# Mutating an antibody Fv against a bacterial prolyl isomerase

The target was a bacterial peptidyl-prolyl cis-trans isomerase.

Target sequence: MSTDNVDELQVIDHTQGEGDEAVSGKSIVVHYSGWLYDEVGTDNKGSKFDSSLDRNDPFSFVLGAGMVIKGWDQGFAGMKVGGKRTLIIPADMGYGAAGAGGVIPPNATLVFEVELLEVRG

Starting Fv, numbered sequentially along each chain: VH: QVQLQQSGAELVRPGTSVKISCKASGYSITEAAMGWVKQRPGHGLEWIGDIFAASGNTNYNEKFKGKATLTADTSSSTAYMQLSSLTSEDSAVYFCATHGPRHQYWGQGTTLTVSS VL: DIQMTQSSSSFSVSLGDRTTITCKASEDISKLLAWFQQKPGNAPRLLISGASTLKTGVPSRFSGSGSGKDYTLSITSLQTEDVATYYCQQDLSLPFTFGGGTKLEIK

Predicted starting complex, target first:
């Protein structure tokens, strides 16, 4: 199960935004990059599995609606537009024992770098 | 290649229930929320709800609460929609569709006919 | 609920023409608008997200624009394969809602 001492969501702010705040119930537009957690990797990053930046295709979702992993619904809350964070997401707030499509193994801890582009609504 | 394969057409009597399946191949249904859409001639497209299989969370259009029940089986990568207490107003084509930045796919549709 | 209105239910157009389809939201949806194409017997196909982001595999003759409540899908140099019904959808807030559709027909 967990061998990496990550048992709760870790939120590390790199840039404080100055714009609108992401609150539950509002749609937000984000950029993200995601890696598997690697305790000994640079910035705890293992294999990269996805990035909206690589596609130049921002992703939007209703915050707090359970349409994304729990680590995102909680990790974006309180961000302001222009802000950048690292989210370290334990498996039970990520994809759990099921994993995702063979690129995210069962019980994986995840590292995301995220940027809040817009709060709408 | 990603594909959403829905179960076949259904002809059913009023007052019964039906369960429509949507099997994902080429990706896992845990990767993105799965939405469901109703289409009737003259009524366009209506969003019914969605399910995020990784968490089991569902959202329903209020119009369809009590009518539709969304479930998922992650081991078979299959989403389901059950429609209950069927009436002629439920006759439509029903689609499953992903909601995610990498997964912009629709099932082929399932035609439901409710006839006495 | 946010209502989406496509004022024209159909157009008759000529091959090679430029065509625009409009969509109006009942409230500001901040460019959280998608355009779908649907041909008879088929599922809808996502063409554009975020009002203007063209999805992979969609021909460059399609483009989207707009802000606030007012949005437009443009098709330049219309081709026979573009004959379809086009729907807009807001994805700002639940429940997500669609416009009534605009059918393009060849004159």
């Amino acid at each position: 199960m967990s061998t990496d001492n990550v048992d709760e969501l870790q939120v590390i702010d790199h840039t404080q935004g100055e714009g609108d705040e992401a609150v539950s119930g509002k749609s937000i537009v984000v950029h993200y990059s995601g890696w598997l957690y690697d305790e000994v990797g640079t910035d705890n990053k293992g294999s990269k599995f996805d990035s909206s930046l690589d596609r130049n295709d921002p992703f939007s979702f209703v915050l707090g609606a359970g349409m994304v992993i729990k680590g995102w619904d909680q990790g974006f809350a309180g961000m302001k537009v222009g802000g950048k964070r690292t989210l370290i997401i334990p498996a039970d707030m990520g994809y759990g024992a099921a994993g995702a499509g063979g690129v995210i193994p069962p019980n994986a801890t995840l590292v995301f770098e995220v940027e809040l582009l817009e709060v709408r609504g | 290649q990603v594909q959403l394969q829905q179960s076949g057409a259904e002809l059913v009597r009023p007052g019964t229930s039906v369960k429509i399946s949507c099997k994902a191949s080429g990706y896992s249904i845990t990767e993105a929320a799965m939405g469901w859409v109703k289409q009737r001639p003259g009524h366009g497209l209506e969003w019914i709800g969605d399910i995020f299989a990784a968490s089991g969370n569902t959202n329903y259009n209020e119009k369809f609460k009590g009518k539709a029940t969304l479930t998922a089986d992650t081991s078979s990568s299959t989403a389901y929609m059950q429609l209950s207490s069927l009436t002629s107003e439920d006759s439509a084509v029903y689609f499953c569709a992903t909601h995610g930045p990498r997964h912009q796919y629709w099932g082929q549709g399932t035609t439901l006919t409710v006839s006495s | 609920d946010i209502q989406m209105t496509q004022s024209s239910s159909s157009f008759s157009v000529s091959l090679g023409d430029r065509t625009t389809i409009t969509c109006k939201a009942s409230e500001d949806i901040s460019k959280l608008l998608a355009w779908f194409q649907q041909k008879p017997g088929n599922a809808p196909r996502l063409l554009i997200s975020g009002a203007s982001t063209l999805k992979t595999g969609v021909p460059s003759r399609f483009s989207g624009s707009g802000s606030g409540k007012d949005y437009t899908l443009s098709i330049t140099s219309l081709q026979t394969e573009d004959v379809a019904t086009y729907y807009c959808q807001q994805d700002l807030s639940l429940p997500f809602t669609f416009g009534g559709g605009t059918k393009l027909e060849i004159k």

Nothing was measured in a lab: the structures were predicted, and each effect was judged by how the model rated the interface.

## VH A33V

VH A33V, in CDR-H1, ranked about level with the starting design. Alanine had only grazed the target's M67, while valine settled against it. The extra hydrophobic contact brought no clear benefit, and alanine stayed.

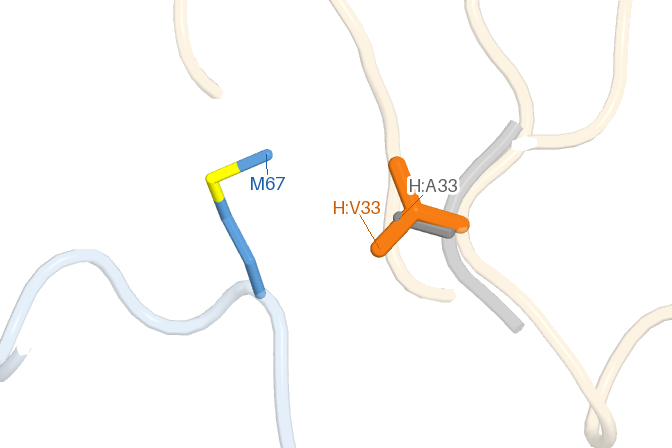
VH A33V beside target M67, with the old side chain in gray, the new one in orange and the target in blue. Each close-up shows one of several predicted models, with close polar atoms joined by dashes; the description keeps to bonds found in a majority of the models.

## VH R102E

Reversing a CDR-H3 charge with VH R102E gave a mutant that ranked far worse. Arginine had formed a salt bridge with the target's D50, despite lying against the target's similarly charged R55. The mutant could not be placed reliably, but glutamate probably turned the attraction to D50 into repulsion.

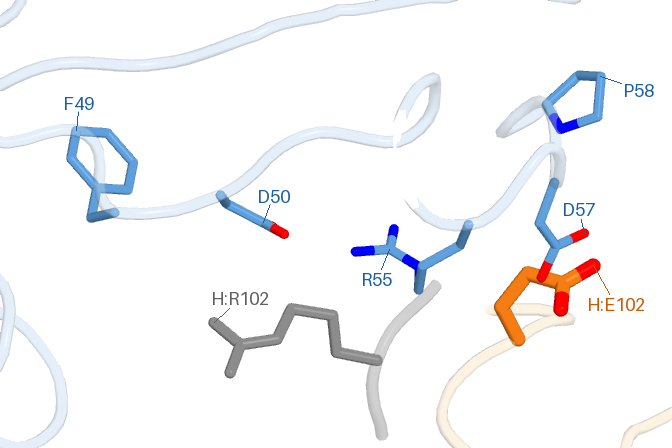
VH R102E laid onto the parent's pose, near target D50, R55 and D57.

## VH T30I

The CDR-H1 mutant VH T30I ranked worse than the parent. Threonine had hydrogen-bonded to the backbone of the target's G99, in a loop. Isoleucine has no hydroxyl to do that job, which may explain the drop, although the mutant's pose was too uncertain to tell.

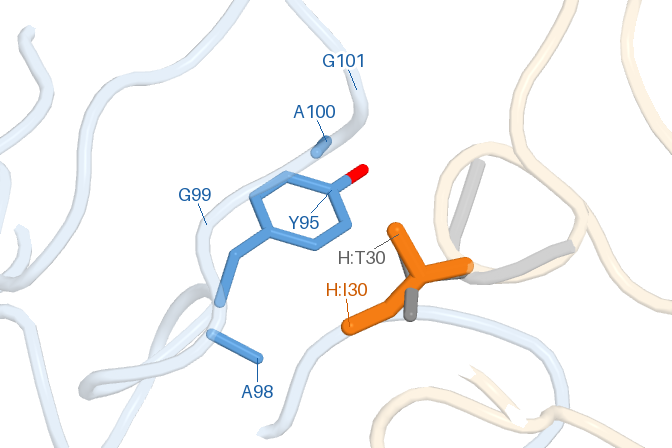
VH T30I near target Y95 and the stretch from A98 to G101.

## VL S30Q

In CDR-L1, VL S30Q left the ranking essentially unchanged. Both residues lay against the target's R120 and hydrogen-bonded to it through their own backbone. Glutamine added a hydrogen bond to the backbone of the target's G121, to no evident advantage, and was not kept.

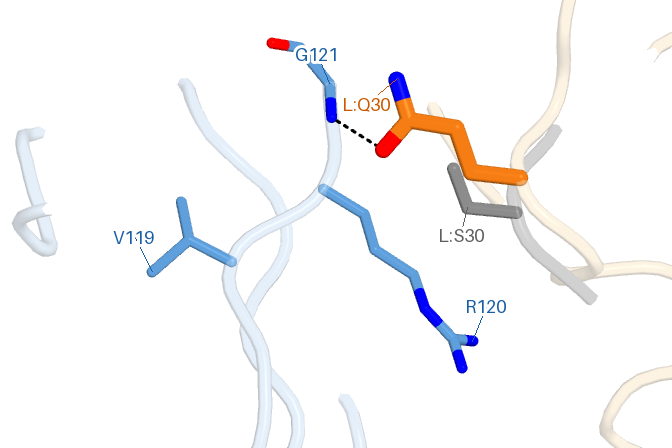
VL S30Q beside target V119, R120 and G121.

## VH D50F

VH D50F, in CDR-H2, ranked better and became the new parent. Aspartate had scarcely reached the target's M67, whereas phenylalanine rested against both G66 and M67. Elsewhere, VL L94 gained contact with the target's V62, and VH N59 lost its hydrogen bond to the backbone of the target's A65. An aromatic ring plausibly suited the nonpolar methionine better than a carboxylate, which is costly to shield from water.

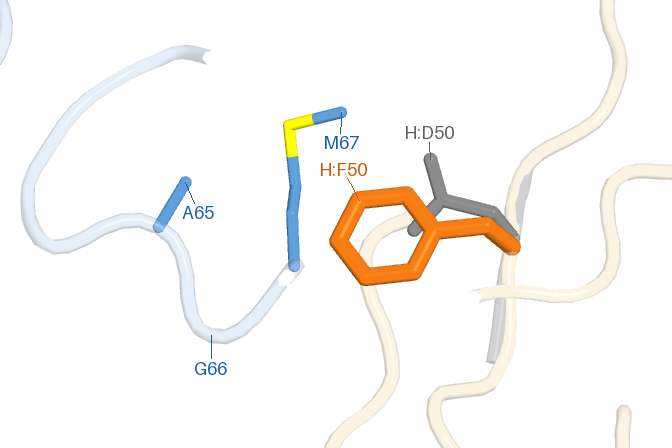
VH D50F next to target A65, G66 and M67.

## VH E31D

Shortening a CDR-H1 side chain with VH E31D made the design rank worse. Aspartate kept glutamate's contact with the target's A100 and added a hydrogen bond to the backbone of G101, but VL L94 came away from the target's V62. The local contacts did not explain the decline, though the distant loss may have contributed.

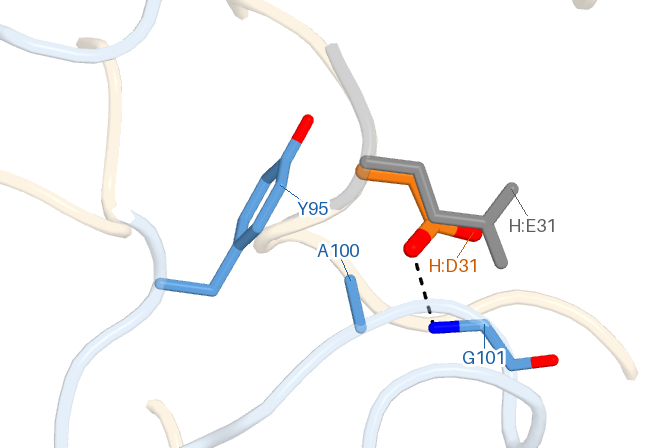
VH E31D with target Y95, A100 and G101.

## VH R102Y

VH R102Y, an aromatic substitution in CDR-H3, ranked worse. Tyrosine still touched the target's D50, but a hydrogen bond replaced the salt bridge, and contact with the target's R55 disappeared. Together with the glutamate mutant, this suggested an order of preference opposite D50: positive, then neutral, then negative.

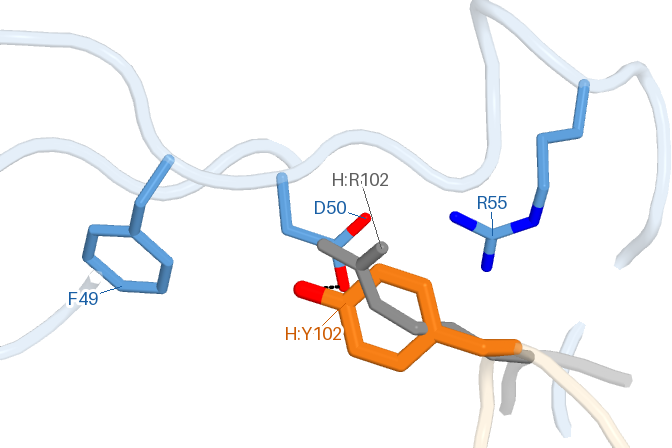
VH R102Y beside target F49, D50 and R55.

## VH S28W

With VH S28W in CDR-H1, the design ranked about the same. Tryptophan lay against the target's A100 and G101, which serine had only brushed. There seemed to be room for bulk but no reward for it, so serine remained.

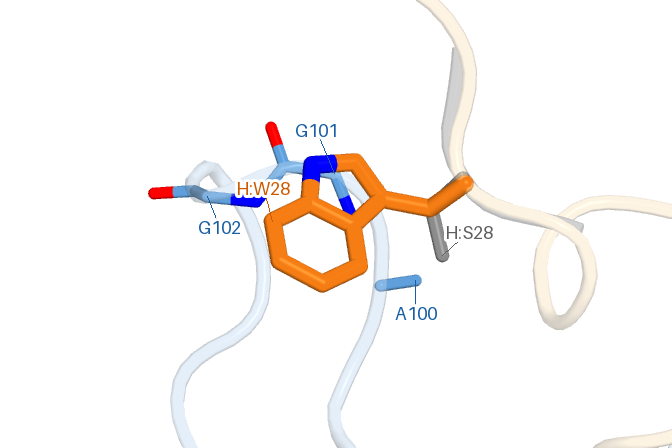
VH S28W alongside target A100, G101 and G102.

## VH F52V

The CDR-H2 mutation VH F52V ranked far worse. Phenylalanine had spanned a hydrophobic patch formed by the target's M67, V68 and I69. Valine reached only M67, and VH N57 also lost touch with the target's G66. Being nonpolar was apparently not enough here without the reach of the ring.

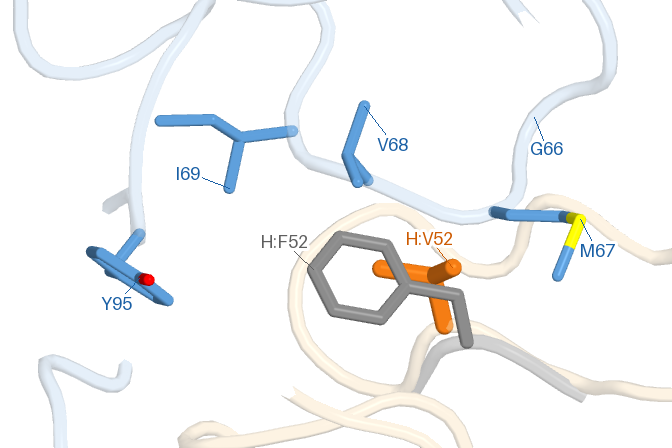
VH F52V with target G66, M67, V68, I69 and Y95.

## VH G100Y

VH G100Y, in CDR-H3, ranked far worse than the parent. Glycine had made only glancing contact with the target's F59, and the mutant yielded no dependable pose. Tyrosine may have been too large, or the loop may have needed glycine's backbone freedom to position VH P101 and R102.

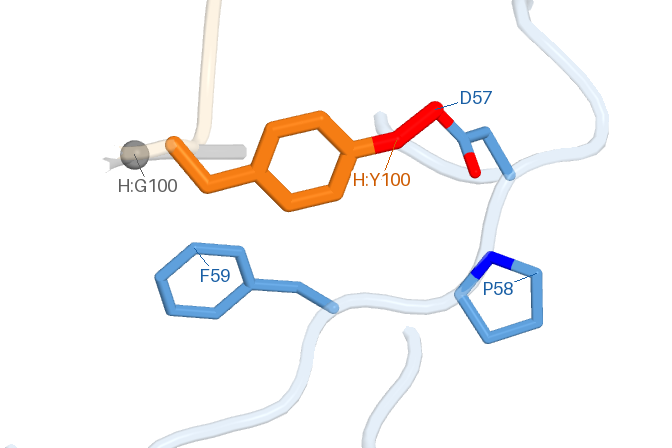
VH G100Y near target D57, P58 and F59.

## VL D91G

Removing a CDR-L3 side chain with VL D91G made no real difference to the ranking. Aspartate had skimmed the target's S27 and S60, and glycine skimmed only S27. The side chain seemed to contribute little, and the parent was retained.

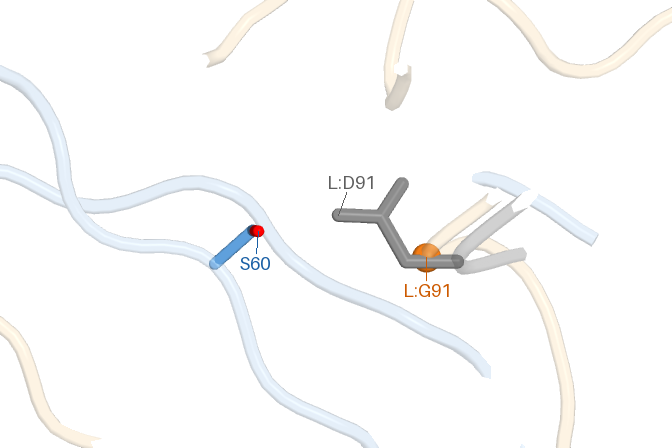
VL D91G near target S60.

## VL L92N

One position along, VL L92N ranked worse. The backbone hydrogen bond to the target's S27 survived, but leucine's contacts with the target's R120 and G121 were lost. Arginine has a hydrocarbon stem beneath its charged tip, and leucine may have fitted against it better than polar asparagine could.

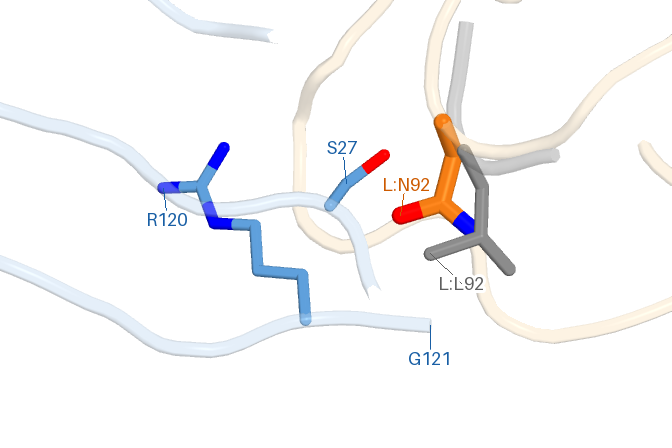
VL L92N with target S27, R120 and G121.

## VL L94Y

The CDR-L3 mutant VL L94Y ranked better, and the mutation was carried forward with VH D50F. Tyrosine leaned on the target's V62 just as leucine had. Elsewhere, VH N57 gained a hydrogen bond to the backbone of the target's G66, while VH F50 lost contact with the target's G66 and M67, and VL F96 with M67. The larger ring may have nudged the Fv into a more favorable seating, but its own contacts did not account for the gain.

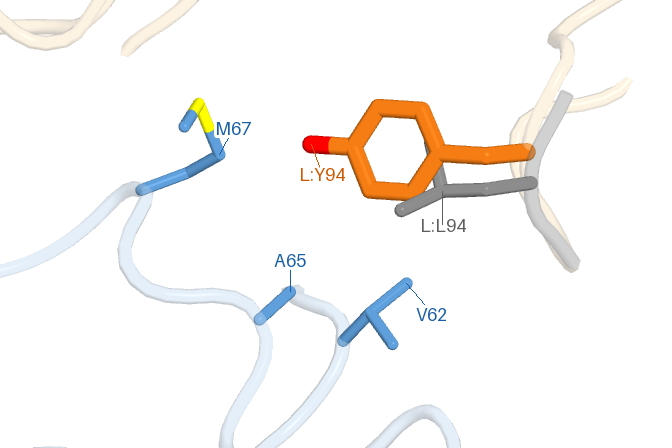
VL L94Y beside target V62, A65 and M67.

## VL L32G

VL L32G, in CDR-L1, ranked far better and joined the parent. Leucine had pressed against the target's R120, which glycine hardly reached. VL S30 gained a hydrogen bond to the backbone of the target's G121, and VL L92 lost its backbone bond to the target's S27. That exchange did little to explain so large an effect. Perhaps glycine relieved crowding or let the loop settle around the end of the target chain.

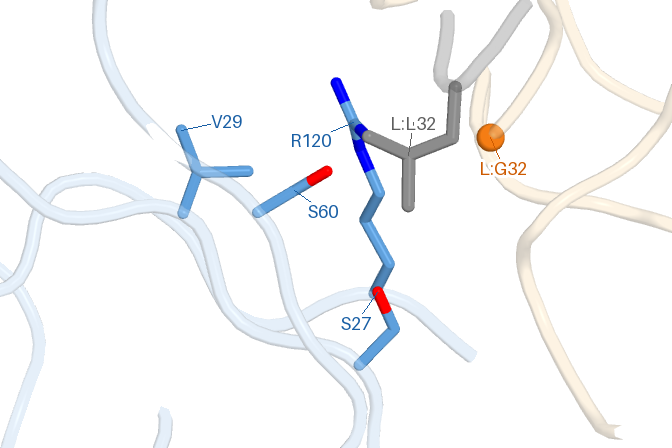
VL L32G with target S27, V29, S60 and R120.

## VH N57R

Adding a positive charge to CDR-H2 with VH N57R produced a mutant that ranked far worse. Arginine gave up asparagine's hydrogen bond to the backbone of the target's G66, instead touching G66 and K70 and forming a salt bridge with D73. VH F50 and H99 gained contact with the target's M67, and VH N59 bonded to the backbone of the target's A65, but VL S30 lost its backbone bond to the target's R120. The lost hydrogen bonds may have mattered more than everything gained.

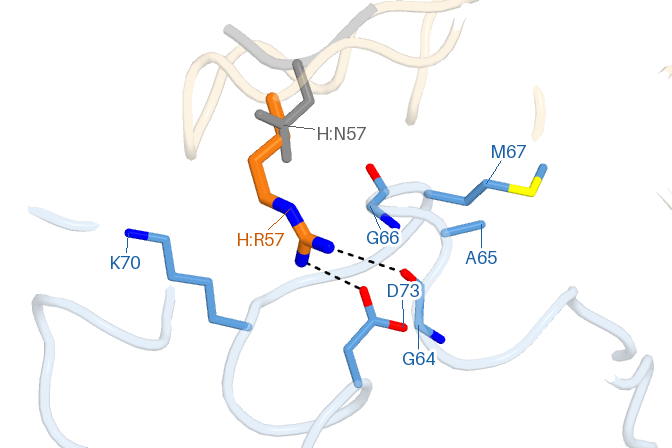
VH N57R near target G66, M67, K70 and D73.

## VH D50F, VL L94Y and VL L32G together

The best design carried VH D50F, VL L94Y and VL L32G. It ranked far better than the starting Fv, and its interface was predicted with confidence.

Final Fv: VH: QVQLQQSGAELVRPGTSVKISCKASGYSITEAAMGWVKQRPGHGLEWIGFIFAASGNTNYNEKFKGKATLTADTSSSTAYMQLSSLTSEDSAVYFCATHGPRHQYWGQGTTLTVSS VL: DIQMTQSSSSFSVSLGDRTTITCKASEDISKGLAWFQQKPGNAPRLLISGASTLKTGVPSRFSGSGSGKDYTLSITSLQTEDVATYYCQQDLSYPFTFGGGTKLEIK

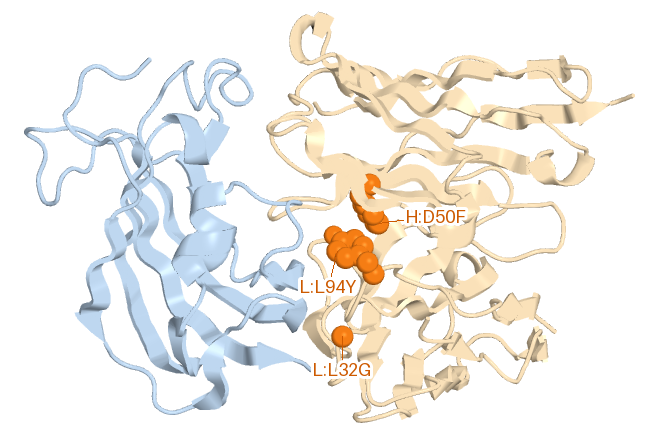
The final complex, with the target in pale blue, the Fv in pale orange and the side chains that differ from the start as orange spheres.

## What the predictions favored

On VH, the predictions favored a large aromatic at position 52, across the target's M67, V68 and I69, and arginine at 102, paired with the target's D50. They preferred short polar residues at VH 30 and 57, bonded to the target's backbone at G99 and G66, along with glutamate over aspartate at VH 31 and phenylalanine over aspartate at VH 50.

On VL, they favored tyrosine at 94, which ended up against the target's V62 and A65, and leucine at 92, against the target's R120 and G121. Glycine was preferred at VL 32, while serine or glutamine at VL 30 could supply the backbone bond to R120. Other contacts persisted but went untested: VH P101 with the target's Y32 and F59, VL F96 with its V62, and the salt bridge from VL K55 to its D57.

The changes to avoid, by these predictions, were shrinking VH F52, removing the positive charge at VH 102, putting bulk at VH G100, making VL 92 polar and giving up the hydrogen bonds from VH T30 and N57. Extra contact alone was a poor guide: several mutants added it without benefit, while the largest step up came from removing a side chain.